# Nanobody mutations against a Savagea YqgQ family protein

The target is a YqgQ family protein from Savagea.

Target sequence: MYIKHELNEMYDVQQLLKQFNIFVYFGDQEADCILMQSELKDLFDSGMLEREDYIRAAAIVRQRLNLIKQEK

Starting nanobody, numbered sequentially along the chain: QVQLQESGGGLVQPGGSLRLSCAASGDTSRIKAMGWYRQAPGHQRELVAVKMGEDTTYYTESVKGRFTISRDNARKMVYLQMNSLKPEDTAVYYCNAYARYGSGGYATVEYYWGQGTQVTVSS

Predicted structure:
């Protein structure tokens, strides 16, 4: 299973994914966020990630992705 | 293990088109994303496009509207249609695959790379 920590920023989401040996590294912030969304959903759908943590982590990634798109 | 082989590179005039192909072989059932990077001499390798599932694509800004990535899952192929080519598109283009093996705390991720195919847009 995984160690539950506060989920407040992108670093926390990266640390969460690291617990599942998932390292997002396309080398582009937007592409990395999109992959993170996909991996978080897969973890939730497979029962590896609790709903509360999935909802919070997905919201953090979505917020970051929206900011990246606005700055382009 | 996954092996990737690129093809379709070549010499083309500005405004021309090329279609790159990438064939994946080996244990391809766990590939979650396939894409293209490029590297020009003296520059770092940069992401060009990636396809993650059927409806999710990413393109770097400089190629939006000109390049189209597509994927044939049955044949384990990814394609990059490059239109309206410019001299700054000159680079070695590398196919890339992202795969996830296992589940839960025993999962691993792997990034696979092809050997590259040269695209040269003459000025």
């Amino acid at each position: 299973m995984y160690i539950k920590h506060e989920l407040n920023e992108m670093y926390d989401v990266q640390q969460l994914l690291k617990q599942f040996n998932i390292f997002v590294y396309f080398g582009d912030q937007e592409a990395d966020c999109i992959l993170m969304q996909s991996e978080l959903k897969d973890l939730f759908d497979s029962g590896m990630l609790e709903r509360e943590d999935y909802i919070r982590a997905a919201a953090i990634v979505r917020q970051r992705l929206n900011l990246i798109k606005q700055e382009k | 293990q996954v092996q990737l082989q690129e093809s379709g590179g070549g010499l083309v005039q500005p405004g021309g088109s090329l279609r790159l192909s990438c064939a994946a072989s080996g244990d391809t059932s766990r590939i979650k994303a396939m894409g293209w990077y490029r590297q020009a001499p003296g520059h770092q390798r940069e992401l060009v496009a990636v396809k993650m599932g059927e409806d999710t694509t990413y393109y770097t800004e400089s190629v939006k509207g000109r390049f189209t990535i597509s994927r044939d899952n049955a044949r384990k192929m990814v394609y990059l249609q490059m239109n309206s080519l410019k001299p700054e598109d000159t680079a070695v283009y590398y196919c890339n695959a992202y795969a996830r093996y296992g589940s839960g705390g025993y999962a691993t991720v792997e990034y696979y790379w092809g050997q590259g195919t040269q695209v040269t847009v003459s000025s």

All structures and outcomes here come from computational prediction, and none has been measured in an assay.

## Asn96 to Trp

The Asn96 to Trp mutant is predicted to bind the target worse than the starting sequence, which remains the parent. Asn96, in CDR3, only grazes target Phe26, whereas Trp packs against both Phe26 and Leu35. However, the binder shifts. Its Tyr37 and Leu47 gain packing, but Tyr37 and Tyr58 lose their hydrogen bonds to the target's Phe26 backbone and Asp28, respectively. The large ring seems to fit only by displacing useful contacts.

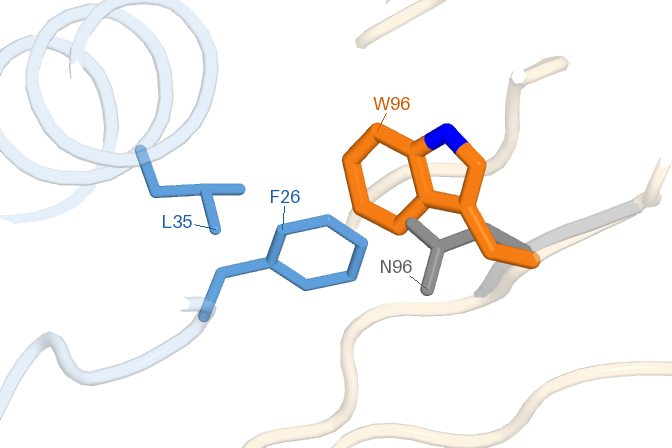
Asn96 to Trp beside target Phe26 and Leu35, with the old binder laid onto the new pose, the old side chain gray, the new one orange and target residues blue. Dashes in these pictures mark polar contacts in a single prediction; the text counts only contacts that most of the models share.

## Lys32 to Arg and Gly105 to Leu

The computed verdict on Lys32 to Arg with Gly105 to Leu is improved binding, and this mutant becomes the parent sequence. In CDR1, Arg32 keeps the lysine's salt bridges to target Glu39 and Asp42 and adds packing against Asp42. In CDR3, Leu105 keeps the glycine's backbone hydrogen bond to target Asn21, while its side chain reaches Tyr2, Gln19 and Phe20. Both mutations add contact while preserving polar bonds, so either or both could be responsible.

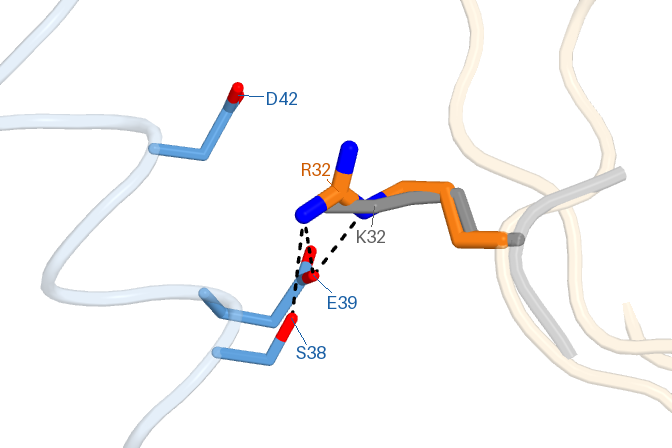
Lys32 to Arg beside target Ser38, Glu39 and Asp42.

## Glu54 to Asp

With Glu54 to Asp, the binder is expected to bind more tightly, and the mutation is carried forward. The change shortens an acidic side chain in CDR2. Neither residue has a lasting contact with the target, so the contacts do not explain the gain.

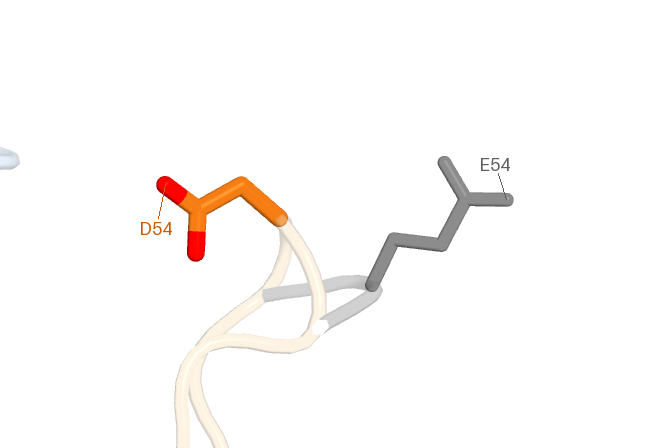
Glu54 to Asp, with no target residue near enough to be drawn.

## Tyr58 to Thr and Val109 to Arg

Tyr58 to Thr with Val109 to Arg gives a large predicted impairment, and the parent sequence stays. Tyr58, in CDR2, hydrogen bonds to target Asp28 and lies against Asp28, Glu30, Ala31 and Ile34. Val109, in CDR3, touches target Ile22. The mutant cannot be placed reliably on the target, so its contacts are unknown. Thr may be too short to replace the ring, and charged Arg may suit an isoleucine neighbor poorly.

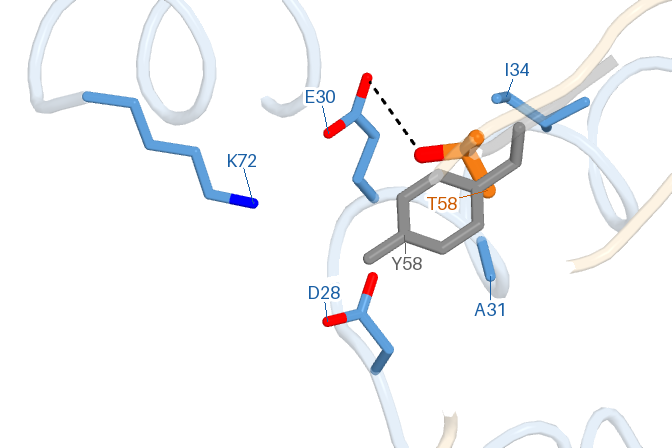
Tyr58 to Thr beside target Asp28, Glu30, Ala31 and Ile34.

## Thr56 to Phe and Tyr58 to Asn

The mutant combining Thr56 to Phe and Tyr58 to Asn is predicted to bind far worse and is dropped. In CDR2, Phe56 extends the threonine's contact with target Ile34 to Glu30 and Ala31. Asn58 still bonds to target Asp28 but gives up the tyrosine's packing on those helical residues. Other binder contacts rearrange, with Arg32, Tyr98 and Leu105 each losing some packing. Dividing the tyrosine's roles between neighbors apparently does not reproduce its fit.

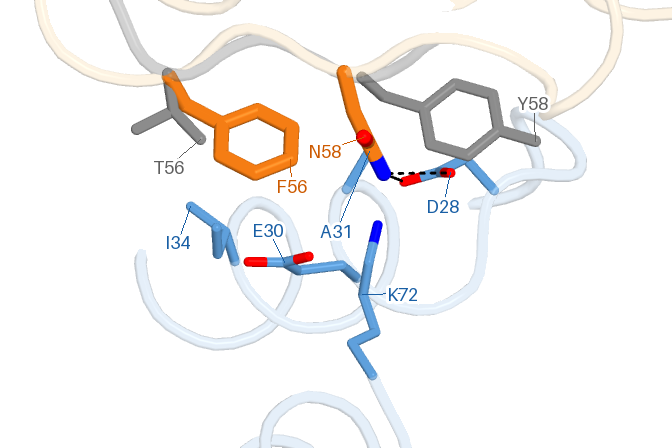
Thr56 to Phe and Tyr58 to Asn beside target Asp28, Glu30, Ala31 and Ile34, with the old binder laid onto the new pose.

## Val50 to Lys and Tyr98 to Ser

For Val50 to Lys with Tyr98 to Ser, the computed verdict is greatly reduced binding, so neither is kept. In the parent sequence, CDR2 Val50 rests on target Phe26, while CDR3 Tyr98 packs against target Leu35 and Glu39 and hydrogen bonds to Glu39. No dependable pose emerges for the mutant. Plausibly, Lys brings a charge into a hydrophobic contact, and Ser is too small to fill the tyrosine's space.

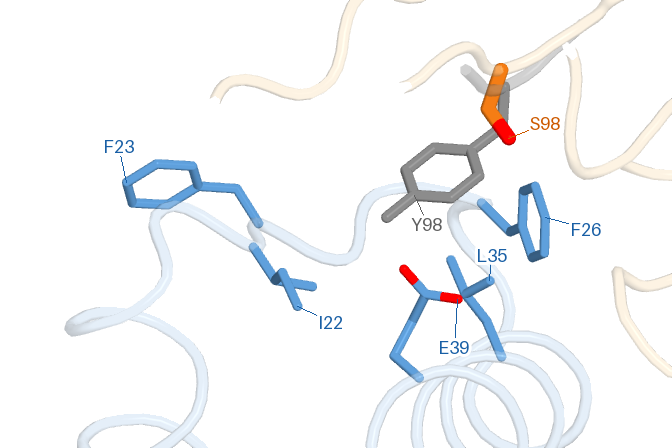
Tyr98 to Ser beside target Phe26, Leu35 and Glu39, with the mutant laid onto the parent's pose.

## Arg32 to Lys and Tyr98 to Asp

With Arg32 to Lys and Tyr98 to Asp, the binder is expected to bind far less tightly, and the parent sequence is retained. The mutant's position on the target is uncertain. Lys32 forms salt bridges to target Glu39 and Asp42 in the starting design, so suspicion falls more on Asp98. It removes the ring that covers target Leu35 and could repel Glu39, although this pair does not isolate the effect.

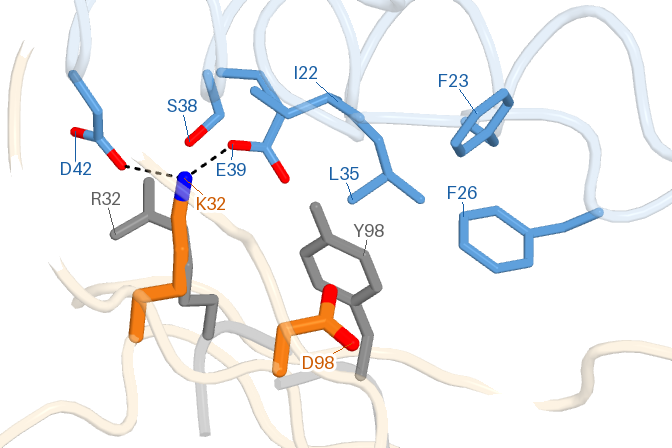
Arg32 to Lys and Tyr98 to Asp beside target Leu35, Glu39 and Asp42.

## Arg32 to Lys and Thr57 to Glu

Arg32 to Lys with Thr57 to Glu brings a large predicted impairment and is not carried forward. Lys32 keeps the salt bridges but loses packing on target Asp42. In CDR2, Thr57 just brushes target Ile34, and Glu57 has no stable contact. Meanwhile, binder Arg100 trades its salt bridges with Glu39 and Asp42 for a hydrogen bond to the target's Phe20 backbone. That lost charge pairing may explain the result, but it cannot be assigned to either mutation.

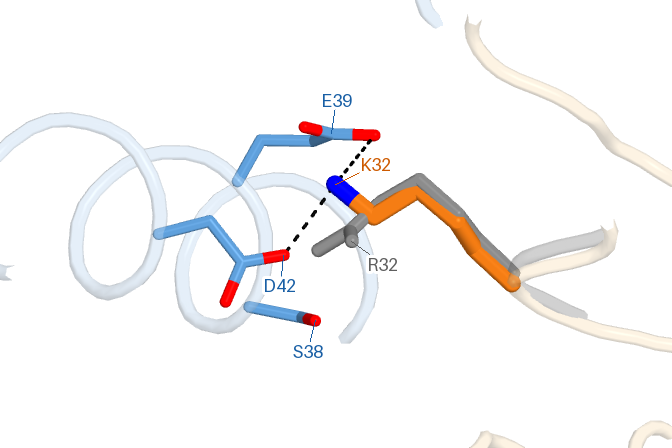
Arg32 to Lys beside target Ser38, Glu39 and Asp42.

## Tyr98 to Trp and Leu105 to Asn

The Tyr98 to Trp, Leu105 to Asn mutant is predicted to bind much worse and is set aside. Trp98 reaches target Ile22 and hydrogen bonds to the Phe23 backbone, but lacks the tyrosine's bond to Glu39. Binder Tyr111 also loses its packing on target Phe26. Asn105 retains the backbone bond to target Asn21 while losing the leucine's packing on Met1, Tyr2, Gln19 and Phe20. The new contacts seem unable to offset these losses.

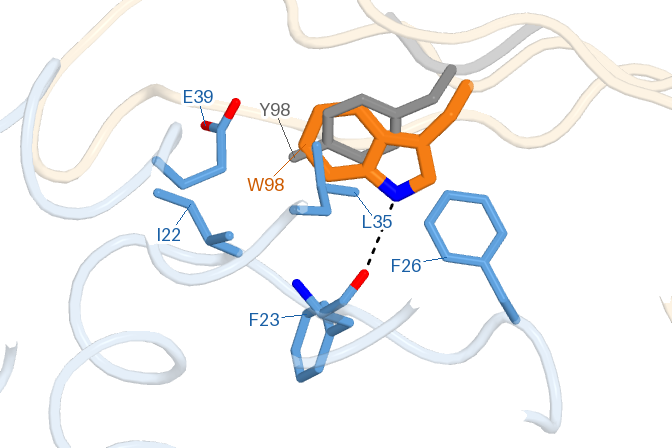
Tyr98 to Trp beside target Ile22, Phe23, Leu35 and Glu39.

## Arg100 to Leu and Tyr106 to Met

The computed verdict on Arg100 to Leu with Tyr106 to Met, both in CDR3, is sharply reduced binding, leaving the parent sequence unchanged. Leu100 still touches target Ile22 but cannot form the arginine's salt bridges to Glu39 and Asp42. Binder Arg32 also loses packing on Asp42. Position 106 only skims target Asn21 as either Tyr or Met, so the missing positive charge is the likelier cause.

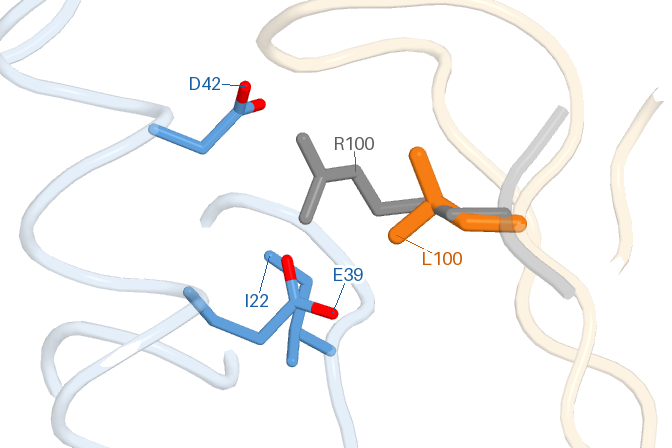
Arg100 to Leu beside target Ile22, Glu39 and Asp42.

## Val50 to Pro and Tyr58 to Met

With Val50 to Pro and Tyr58 to Met, binding is expected to be much weaker, and both are discarded. Pro50 leaves target Phe26 and merely grazes Ala31. Met58 packs against target Glu30 and Ala31, but loses Ile34 and the hydrogen bond to Asp28. New packing by binder Ala33 and Met52 apparently does not compensate, and proline may also strain the strand that carries it.

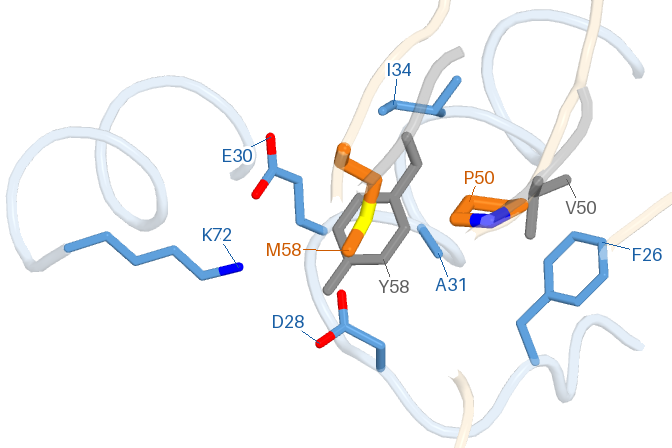
Val50 to Pro and Tyr58 to Met beside target Phe26, Asp28, Glu30, Ala31 and Ile34.

## Val50 to Ile and Ala107 to Ser

Val50 to Ile with Ala107 to Ser gives a predicted improvement and becomes the parent sequence. Ile50 keeps a branched hydrophobic side chain on target Phe26, and binder Tyr98 now packs on that ring too. In CDR3, Ser107 preserves the alanine's backbone bond to target Asn21 and adds a hydrogen bond to the Phe20 backbone. Closer packing, the added bond or both may account for the gain.

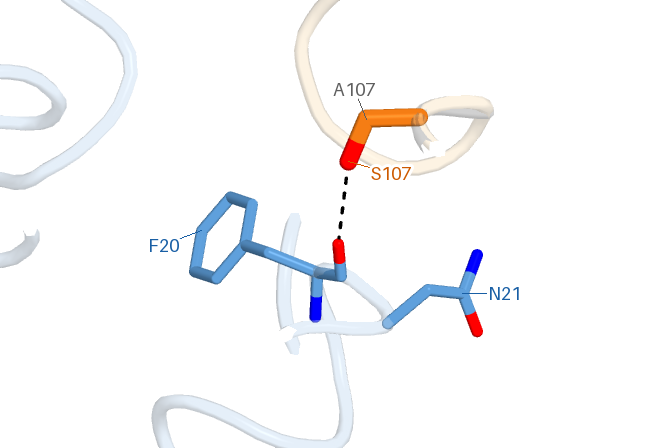
Ala107 to Ser beside target Phe20 and Asn21.

## Ser107 to Ile

The Ser107 to Ile mutant is predicted to bind worse, so Ser stays. Ile packs against target Phe20 and Ile22 and keeps the backbone bond to Asn21, but has no hydroxyl for the Phe20 backbone. Binder Leu105 also loses contact with target Tyr2 and Gln19, and binder Tyr98 loses its bond to Glu39. This single mutation suggests that a small polar residue fits here better than a bulky hydrophobic one.

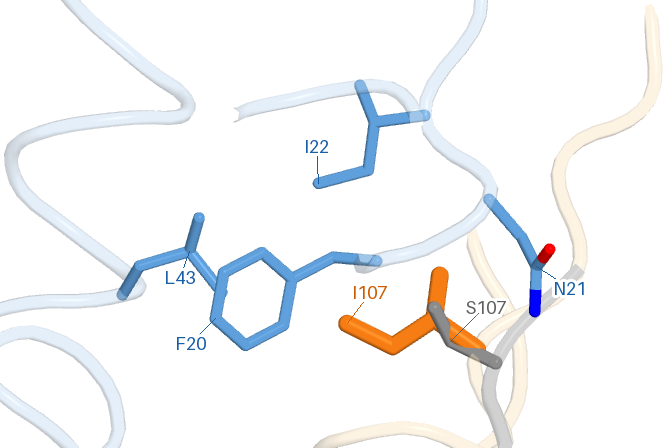
Ser107 to Ile beside target Phe20, Asn21 and Ile22.

## Tyr58 to Gln and Tyr106 to Arg

For Tyr58 to Gln with Tyr106 to Arg, the computed verdict is greatly reduced binding, and the parent sequence stands. Gln58 hydrogen bonds to target Glu30 instead of Asp28 and packs only on Glu30 and Ile34. Binder Met52 also comes away from target Phe26. Arg106, like the tyrosine it replaces, hardly meets target Asn21, so the lost ring at position 58 is the more plausible explanation.

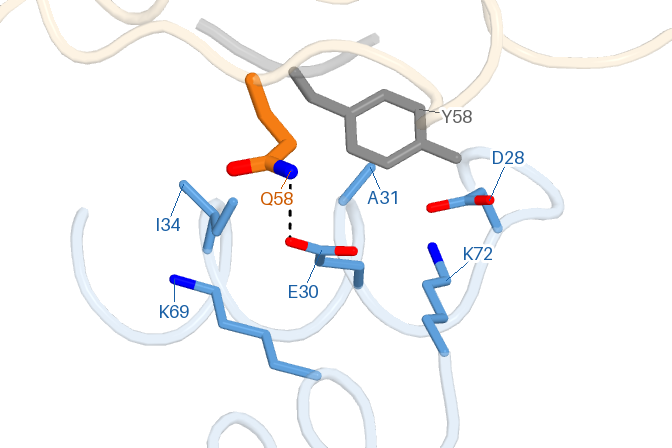
Tyr58 to Gln beside target Asp28, Glu30, Ala31 and Ile34.

## Ile50 to Arg and Tyr58 to Arg

With Ile50 to Arg and Tyr58 to Arg, the binder is expected to bind far less tightly, and neither is adopted. No trustworthy pose is found. Target Asp28 and Glu30 offer negative charges nearby, but long, charged arginines probably replace neither the isoleucine's packing on target Phe26 nor the tyrosine's flat contact with the helix.

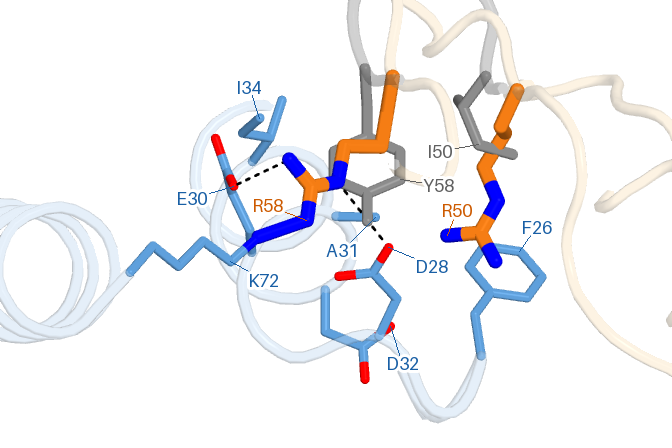
Ile50 to Arg and Tyr58 to Arg beside target Phe26, Asp28, Glu30, Ala31 and Ile34.

## Thr56 to Tyr and Leu105 to Asn

Thr56 to Tyr with Leu105 to Asn produces a large predicted impairment and is dropped. Tyr56 packs on target Ile34, which the threonine only brushes in this parent, but binder Tyr58 loses that contact. Asn105 keeps the backbone bond to target Asn21 and gains a bond to the Met1 backbone, yet again sheds the leucine's packing. Binder Ser107 also loses its bond to target Phe20. Both Asn105 mutants fare poorly, suggesting a preference for hydrophobic contact here, though each carries another mutation.

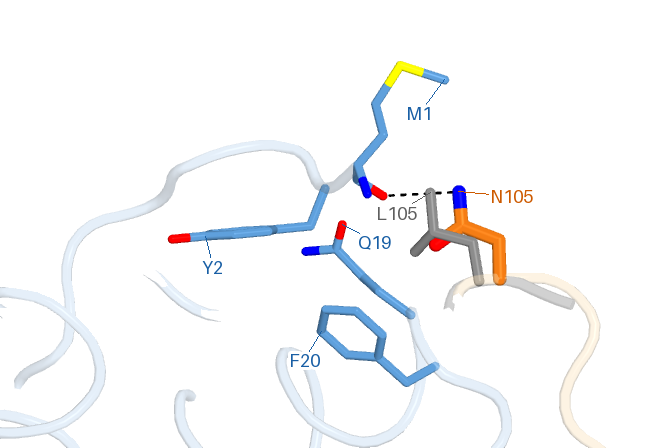
Leu105 to Asn beside target Met1, Tyr2, Gln19 and Phe20.

## The resulting design

The best design carries Lys32 to Arg, Val50 to Ile, Glu54 to Asp, Gly105 to Leu and Ala107 to Ser. It is predicted to bind far better than the starting nanobody, with a confidently modelled interface.

Final sequence: QVQLQESGGGLVQPGGSLRLSCAASGDTSRIRAMGWYRQAPGHQRELVAIKMGDDTTYYTESVKGRFTISRDNARKMVYLQMNSLKPEDTAVYYCNAYARYGSGLYSTVEYYWGQGTQVTVSS

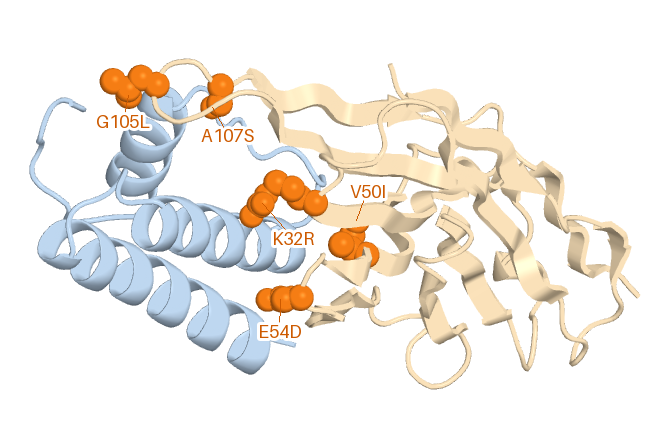
The whole final complex, with the target pale blue, the binder pale orange and side chains that differ from the start as orange spheres.

## What the target wants from a binder

The predictions favor hydrophobic packing around target Phe26, supplied by binder Tyr37, Ile50, Met52, Tyr98 and Tyr111. Tyrosine suits positions 58 and 98, apparently because it packs on the target helix while hydrogen bonding to Asp28 or Glu39. Positive side chains at 32 and 100, both Arg in the best design, pair with the target's acidic Glu39 and Asp42.

Along the target's Phe20 to Phe26 stretch, the models favor backbone hydrogen bonding, provided by binder Tyr37, Leu105, Ser107 and Tyr111. They also favor a hydrophobic side chain at 105, against the target's N-terminus and Phe20, and a small polar one at 107. Binder Val109 covers target Ile22 and Phe23. Asp54 is preferred to Glu for no visible reason.

The predictions argue against Trp at 96 and Ile at 107, where added bulk comes with lost hydrogen bonds. Less directly, because the evidence comes from paired mutations, they also argue against replacing Tyr58 or Tyr98, putting a positive charge or proline at 50, removing the charge at 100, and placing Asn at 105.